User: My binder covers a surface of acyl-CoA thioesterase made up of a strand edge, an adjacent helix and nearby loops and strands.

The target sequence is: MNRDEHAVRTLEVGDAHQVDIPLRWGDSDCLNHVNNTIYFRMMEEARVRILYEAGYELPGQFGVILAHASCDFLRPLTYPGEVRVTHTVVRIGRSSMDLDLTLEKVGEEGEPYARSRNVLVWVNYQTNRAEPWPARLLERMAAQMRPAA

The starting 63-residue minibinder is: SKDLQLLENNKPQLYELFQEVLGKQILGRTEIYAKDGKLYVKFIDLKGNEILKSVESEDAKKS

This is the structural model for those sequences.
Amino acid sequence: MNRDEHAVRTLEVGDAHQVDIPLRWGDSDCLNHVNNTIYFRMMEEARVRILYEAGYELPGQFGVILAHASCDFLRPLTYPGEVRVTHTVVRIGRSSMDLDLTLEKVGEEGEPYARSRNVLVWVNYQTNRAEPWPARLLERMAAQMRPAA
Amino acid sequence: SKDLQLLENNKPQLYELFQEVLGKQILGRTEIYAKDGKLYVKFIDLKGNEILKSVESEDAKKS
């Protein structure tokens, strides 16, 4: 009997991860508006958190590369508070995946400050070529995520 | 292909471009993508006006 095949789920469309990142006063301009680059940095922090929780250490022989990103900046973030970054899996390809992201302020759930789409690719740094996602990485990512409701 | 790593390898130049074009927080859409060995950033405001910029890679600047 292969226990892993019966007990371990893999990453699925709809799986989601959340992390709360505190806003820092220094991230704002004189109008108390958080710079758009900070939105991307918070999204990057959340992405790295998923990977480290899944046991992937950086740097390595392989990496998860952000190949494309878009962001709709909907409302200006203001200090103070915490930003909840939610990743939701929307497509899983052989060597790539698409994730939707929302940035919400803790206490203001359902009213996002930004929505983003990221395309991630599994890359062999030695050959500079995309390769299939390792099954164990996807399983470990799923273990750190909540399945769709 | 070098396109796959352009965003990751050029984040400081990307962030400088954000400061240059946006200056401050701006509502609208930003799209970042690589094509034909170049990194592109498209800024789209709420009225639909578009600004497209390219970011030279570190390798291209050294040649």

How should I read the comparisons?

Expert: All structures and binding outcomes here are computed, not measured. Each design is built on the best so far, the incumbent, and compared with it. Substitutions are always in the binder.

User: Binder E8 touches target I65 and hydrogen-bonds to the L66 backbone, while binder T30 pairs backbones with target C71. What is the binding consequence of E8D with T30A?

Expert: Enhanced binding is predicted, so this becomes the incumbent. D8 loses both contacts and stays near the like charge of target E44, while A30 keeps the pairing. A small side chain may suit position 30, though neither substitution is tested alone.

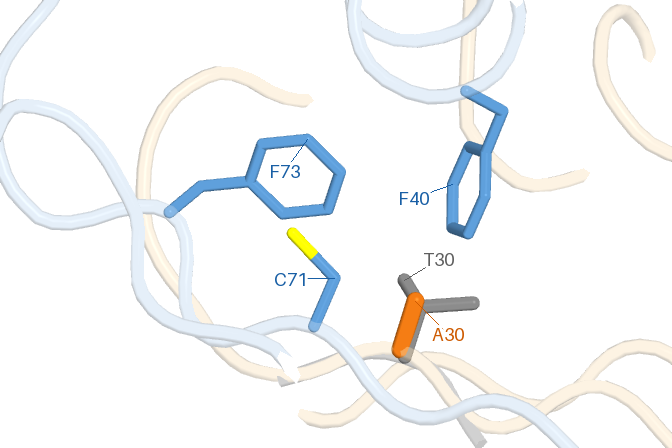
T30A is shown beside target F40, C71 and F73, with the old side chain gray, the new one orange and target residues blue. Each close-up shows one of several predicted models, with close polar atoms joined by dashes; a bond that most other predictions lack is treated as absent in the text.

User: Binder D8 sits near target E44, and binder L22 rests against target F40. Is D8E with L22I harmful or helpful?

Expert: Helpful in the models, and both carry forward. E8 regains target I65, I22 grazes target N36 and F73, and binder F18 now meets those two as well. Glutamate's longer reach or the repacking around F18 could explain it.

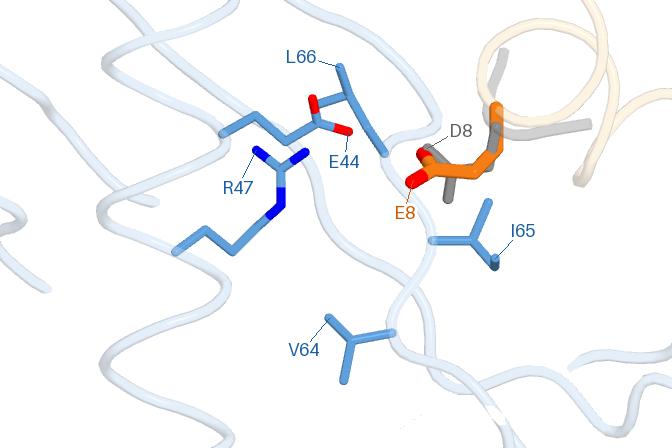
D8E is shown with target E44, I65 and L66.

User: Binder L7 contacts target A67, and binder I22 lightly brushes target N36 and F73. Would L7M with I22T mature affinity?

Expert: No, it erodes predicted affinity, and the incumbent stays. M7 reaches target L66 as well as A67, while T22 only grazes target N36. A polar threonine may suit the nearby aromatic rings poorly, although the flexible methionine could also carry a cost.

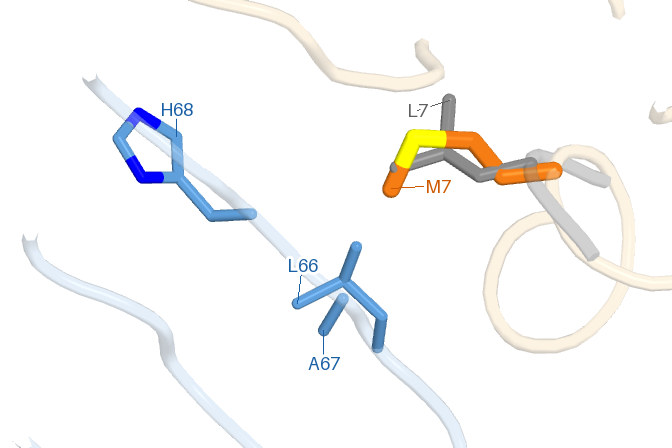
L7M is shown with target L66, A67 and H68.

User: Binder L4 touches target V123, and binder F18 lies against target N36, T37, F40 and F73. Binder R29 hydrogen-bonds to target S70 and forms a salt bridge with D72. What is the net effect of L4W, F18M and R29K?

Expert: A net gain in predicted binding, and all three enter the incumbent. W4 spans target A67, V123 and R129, M18 keeps target T37 and F40, and K29 touches target D72 without the salt bridge. Binder Y15 also gains contact with target F40 and a hydrogen bond to the R41 backbone. Tryptophan's broad ring plausibly buries more surface, and methionine may let Y15 settle closer, but their contributions cannot be separated.

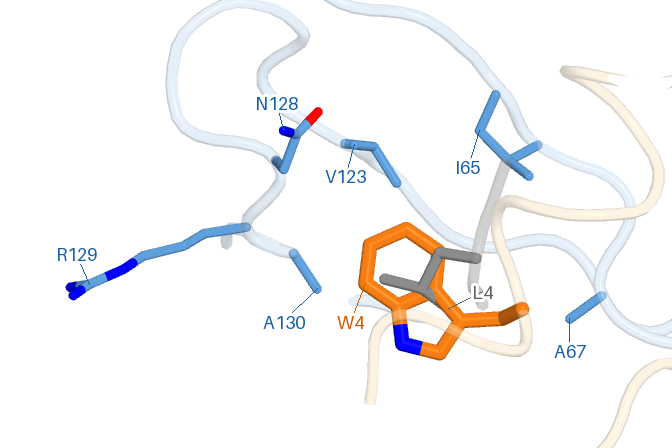
L4W is shown with target A67, V123 and R129.

User: Binder I22 now nestles among target N36, T37, F40 and F73, and binder K29 touches target D72. What is I22L with K29R likely to do?

Expert: Likely nothing, by prediction, so the incumbent holds. L22 contacts only target F40, while R29 restores the salt bridge. The effects may cancel, or both may be small.

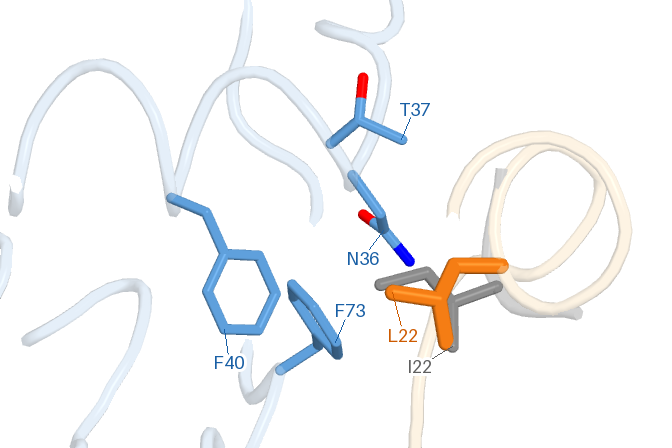
I22L is shown with target N36, T37, F40 and F73.

User: Binder L7 rests on target A67, and binder A30 pairs with target C71 and touches F73. How does binding respond to L7S with A30W?

Expert: Predicted binding is greatly reduced, and the design is dropped. S7 only skims target I65. W30 keeps the pairing and adds target F40, M43, A69 and S70, but binder Y15 and M18 lose target T37. The bulky ring may wedge their helix away, while serine gives up a hydrophobic contact.

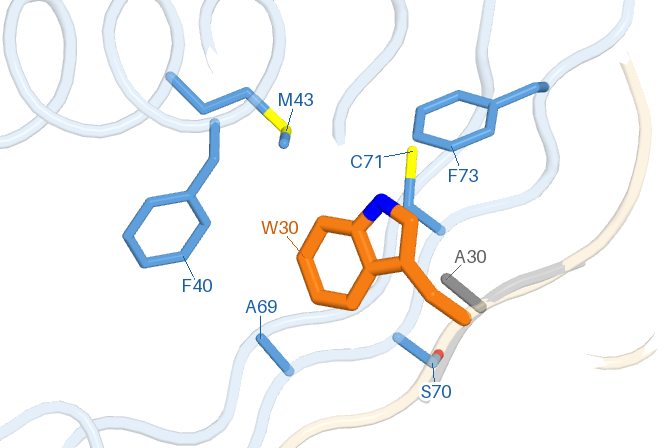
A30W is shown with target F40, M43, C71 and F73.

User: Binder Q5 hydrogen-bonds to the backbone of target N128, and binder E31 to target H68. Does Q5I with E31D help or harm?

Expert: Neither; it is modelled as roughly neutral and is not kept. I5 trades the hydrogen bond for glancing contacts with target I65, V123 and N128, and D31 still bonds to target H68. The bond from position 5 seems dispensable.

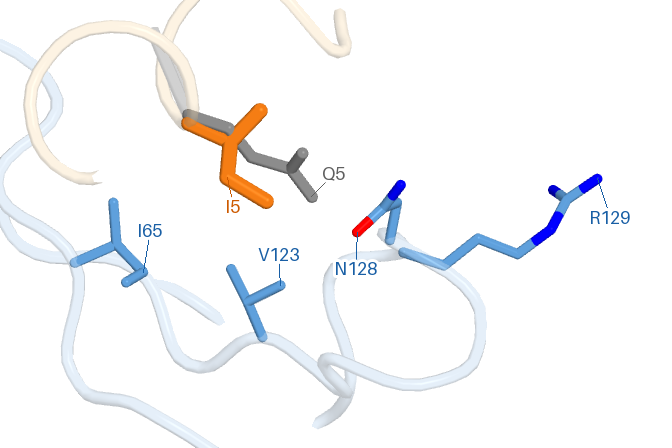
Q5I is shown with target I65, V123 and N128.

User: Binder L7 contacts target A67, and binder Q19 hydrogen-bonds to target N35. Is L7I with Q19V affinity-maturing?

Expert: No, computed affinity falls, so the incumbent remains. I7 still meets target A67, but V19 loses the hydrogen bond and hardly reaches target T37. That loss may matter, and both new side chains branch at the beta carbon, which helices tend to disfavor.

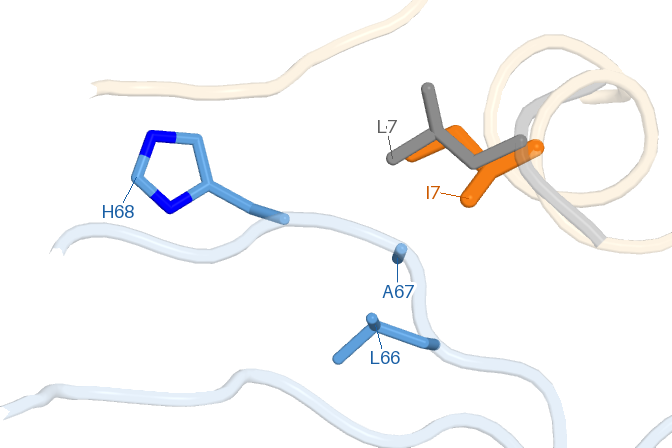
L7I is shown with target L66, A67 and H68.

User: Binder Y15 lies across target T37, F40 and R41, and binder L27 across target L74, R75 and P76. What is the net result of Y15A with L27A?

Expert: A large net loss in predicted binding, and neither is kept. A15 has no stable contact, and A27 merely brushes target F73 and L74. Stripping away side-chain packing is the likely cause, though the two positions need not matter equally.

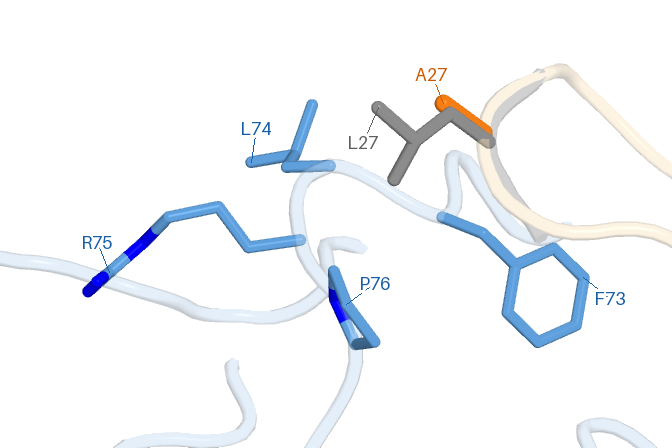
L27A is shown with target F73, L74, R75 and P76.

User: Binder Q5 bonds to target N128, and binder K11 forms a salt bridge with target E44. What should I expect from Q5I with K11R?

Expert: No real change in binding is expected, and the incumbent stands. I5 rests against target V123 and N128. R11 keeps the salt bridge but approaches the positive target R41, so arginine may offer no advantage over lysine.

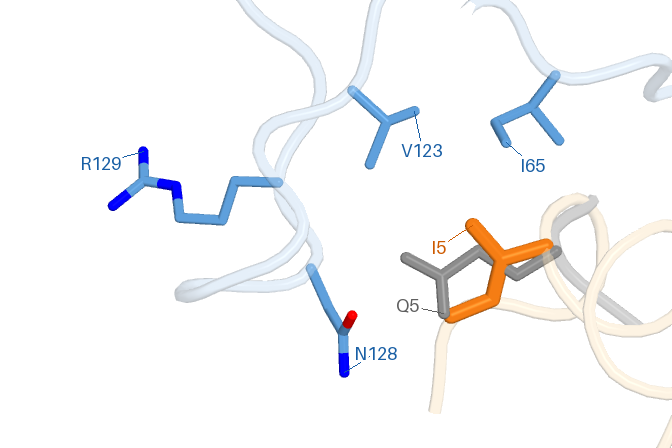
Q5I is shown with target V123, N128 and R129.

User: Binder E8 touches target I65 near E44, and binder K29 touches target D72. What follows for binding from E8Q with K29Y?

Expert: Predicted binding is essentially unaltered, so neither carries forward. Q8 keeps target I65 without the like-charge pairing, and Y29 shifts to target S70. This suggests that charge is not decisive at either position.

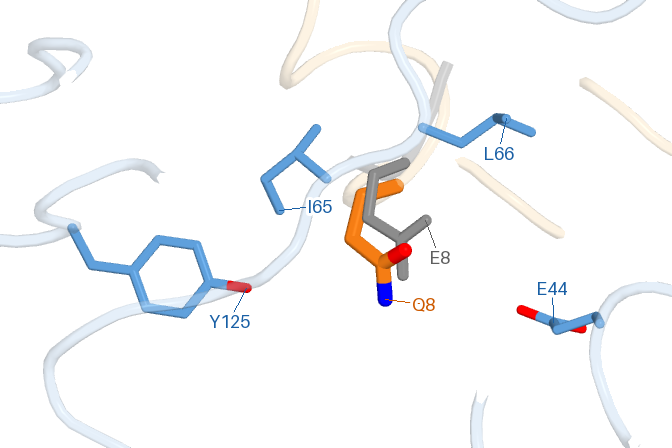
E8Q is shown with target E44, I65 and L66.

User: Binder Q5 and Q19 hydrogen-bond to target N128 and N35, respectively. Is Q5Y with Q19T harmful or helpful?

Expert: Roughly neutral in the models, leaving the incumbent in place. Y5 contacts target V123 and Y125 and bonds to N128, while T19 just grazes target T37. Either the tyrosine offsets the lost N35 bond, or that bond contributes little.

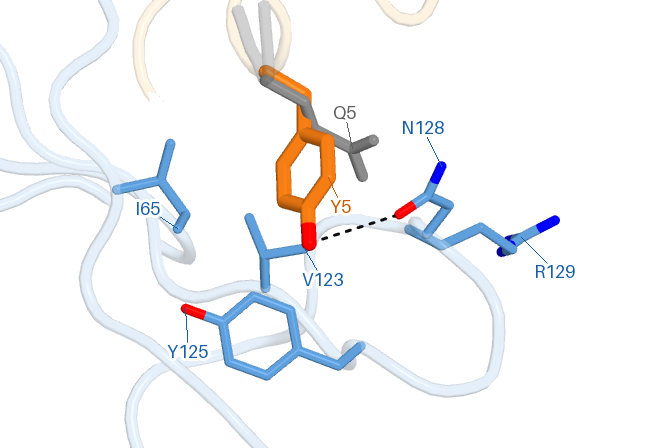
Q5Y is shown with target V123, Y125 and N128.

User: The backbone of binder G23 bonds to target N35, binder A30 pairs with target C71, and binder A30 and F43 both touch target F73. Would G23H, A30D and F43K mature affinity?

Expert: No, predicted affinity erodes severely, and the design is set aside. The binder cannot be placed reliably, so no contacts explain the result. Putting charges against target F73 is plausibly costly, and replacing the glycine may strain the binder's loop.

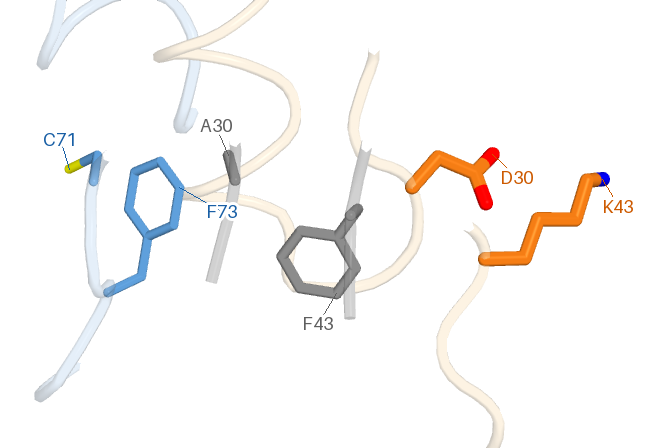
A30D and F43K are laid onto the earlier design's pose beside target C71 and F73.

User: Binder I22 contacts target N36, T37, F40 and F73, while binder Y33 skims target A67 and H68. What is the net effect of I22H with Y33T?

Expert: A large net loss in modelled binding, so the incumbent stays. H22 hydrogen-bonds to target N36 but leaves both aromatic rings, and T33 grazes target H68. Since Y33 contributes little contact, lost hydrophobic packing at position 22 is the likelier cause, in line with the I22T design.

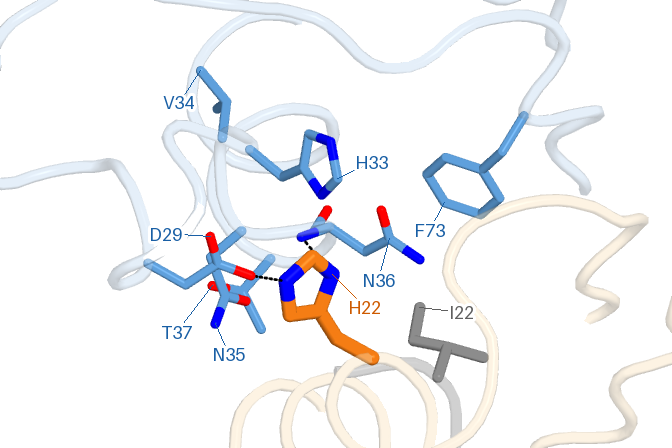
I22H is shown with target N35, N36, T37 and F73.

User: Binder W4 covers target A67, V123 and R129, binder Q5 bonds to target N128, and binder G28 pairs backbones with target F73. What are W4M, Q5D and G28M likely to do?

Expert: They are predicted to diminish binding sharply, and none is kept. The modelled placement is too uncertain to read contacts from. Losing the broad ring or crowding the paired strand with a new side chain could be responsible, and the added charge cannot be excluded.

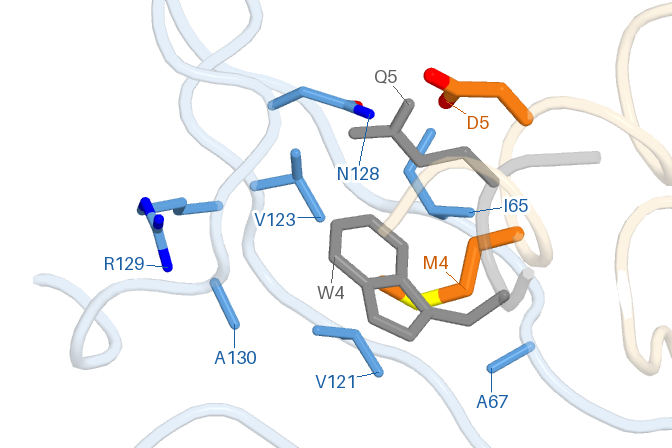
W4M and Q5D are shown with target A67, V123, N128 and R129.

User: Binder L27 lies on target L74, R75 and P76, and binder K29 on target D72. What is the consequence of L27I with K29R?

Expert: Computed binding is about the same, and the incumbent holds. I27 only brushes target F73 and L74, while R29 regains the salt bridge. Unless that bridge compensates, close packing at position 27 is optional, which would point to Y15A in the earlier double-alanine loss.

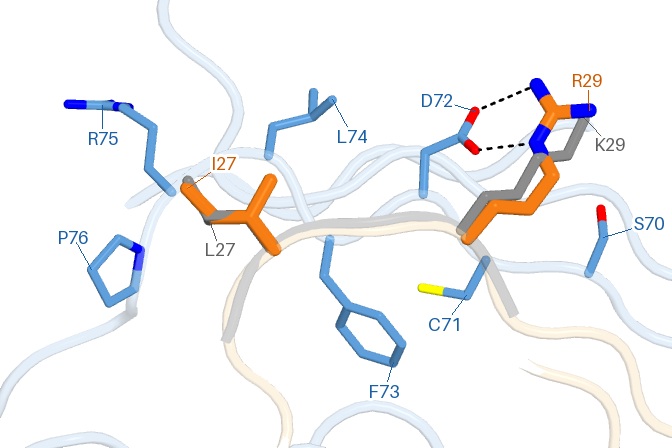
L27I and K29R are shown with target D72, F73, L74, R75 and P76.

User: Binder I26 touches target P76 and bonds through its backbone to target N36, and binder K29 meets target D72. Does I26L with K29T help or harm?

Expert: Neither, by prediction, so they are not adopted. L26 keeps the backbone bond and leans on target H33, while T29 hydrogen-bonds to target D72. Each appears to swap one modest contact for another.

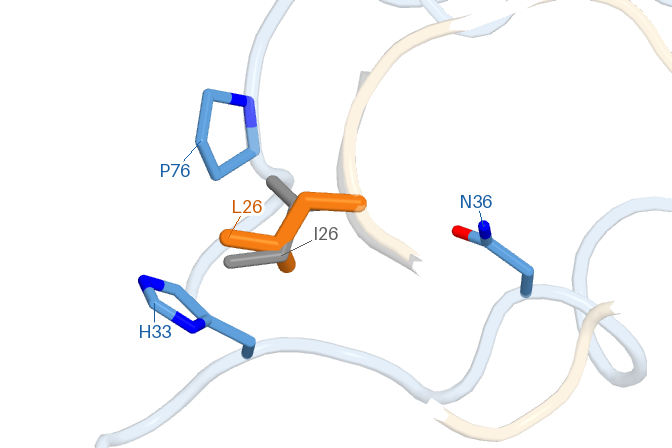
I26L is shown with target H33, N36 and P76.

User: Which design is best overall?

Expert: It is the one carrying L4W, F18M, L22I, R29K and T30A, with E8 restored. Its predicted binding is far better than the start's, and its interface is modelled with confidence.

Its sequence is: SKDWQLLENNKPQLYELMQEVIGKQILGKAEIYAKDGKLYVKFIDLKGNEILKSVESEDAKKS

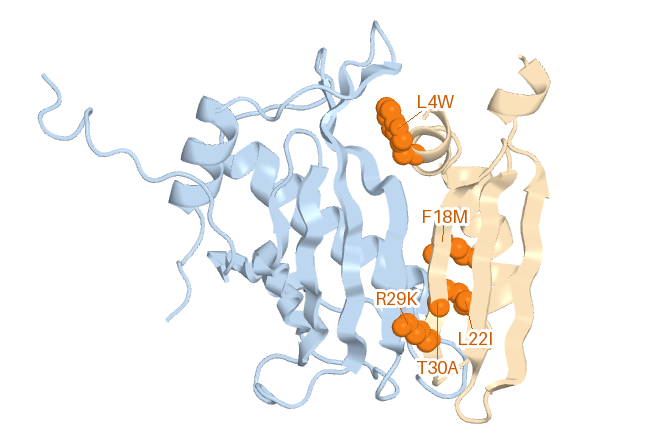
The final complex shows the target in pale blue and the binder in pale orange, with side chains that differ from the start as orange spheres.

User: What does this target want from a binder?

Expert: The predictions favor a strand whose positions 28, 30 and 32 pair with the backbones of target F73, C71 and A69, with glycine at 28 and alanine at 30. Over target T37 and F40 they favor binder Y15, M18 and an aliphatic side chain at 22. Near target A67 and V123 they favor a broad aromatic at 4 and leucine at 7. A positive side chain at 11 complements target E44, while binder positions 5, 26 and 29 accept several alternatives.

Because the substitutions come in groups, these preferences are inferences. The predictions argue against bulk or charge at 30, polar residues at 22, trimming Y15, and replacing binder G23, G28 or F43 in the combinations seen here.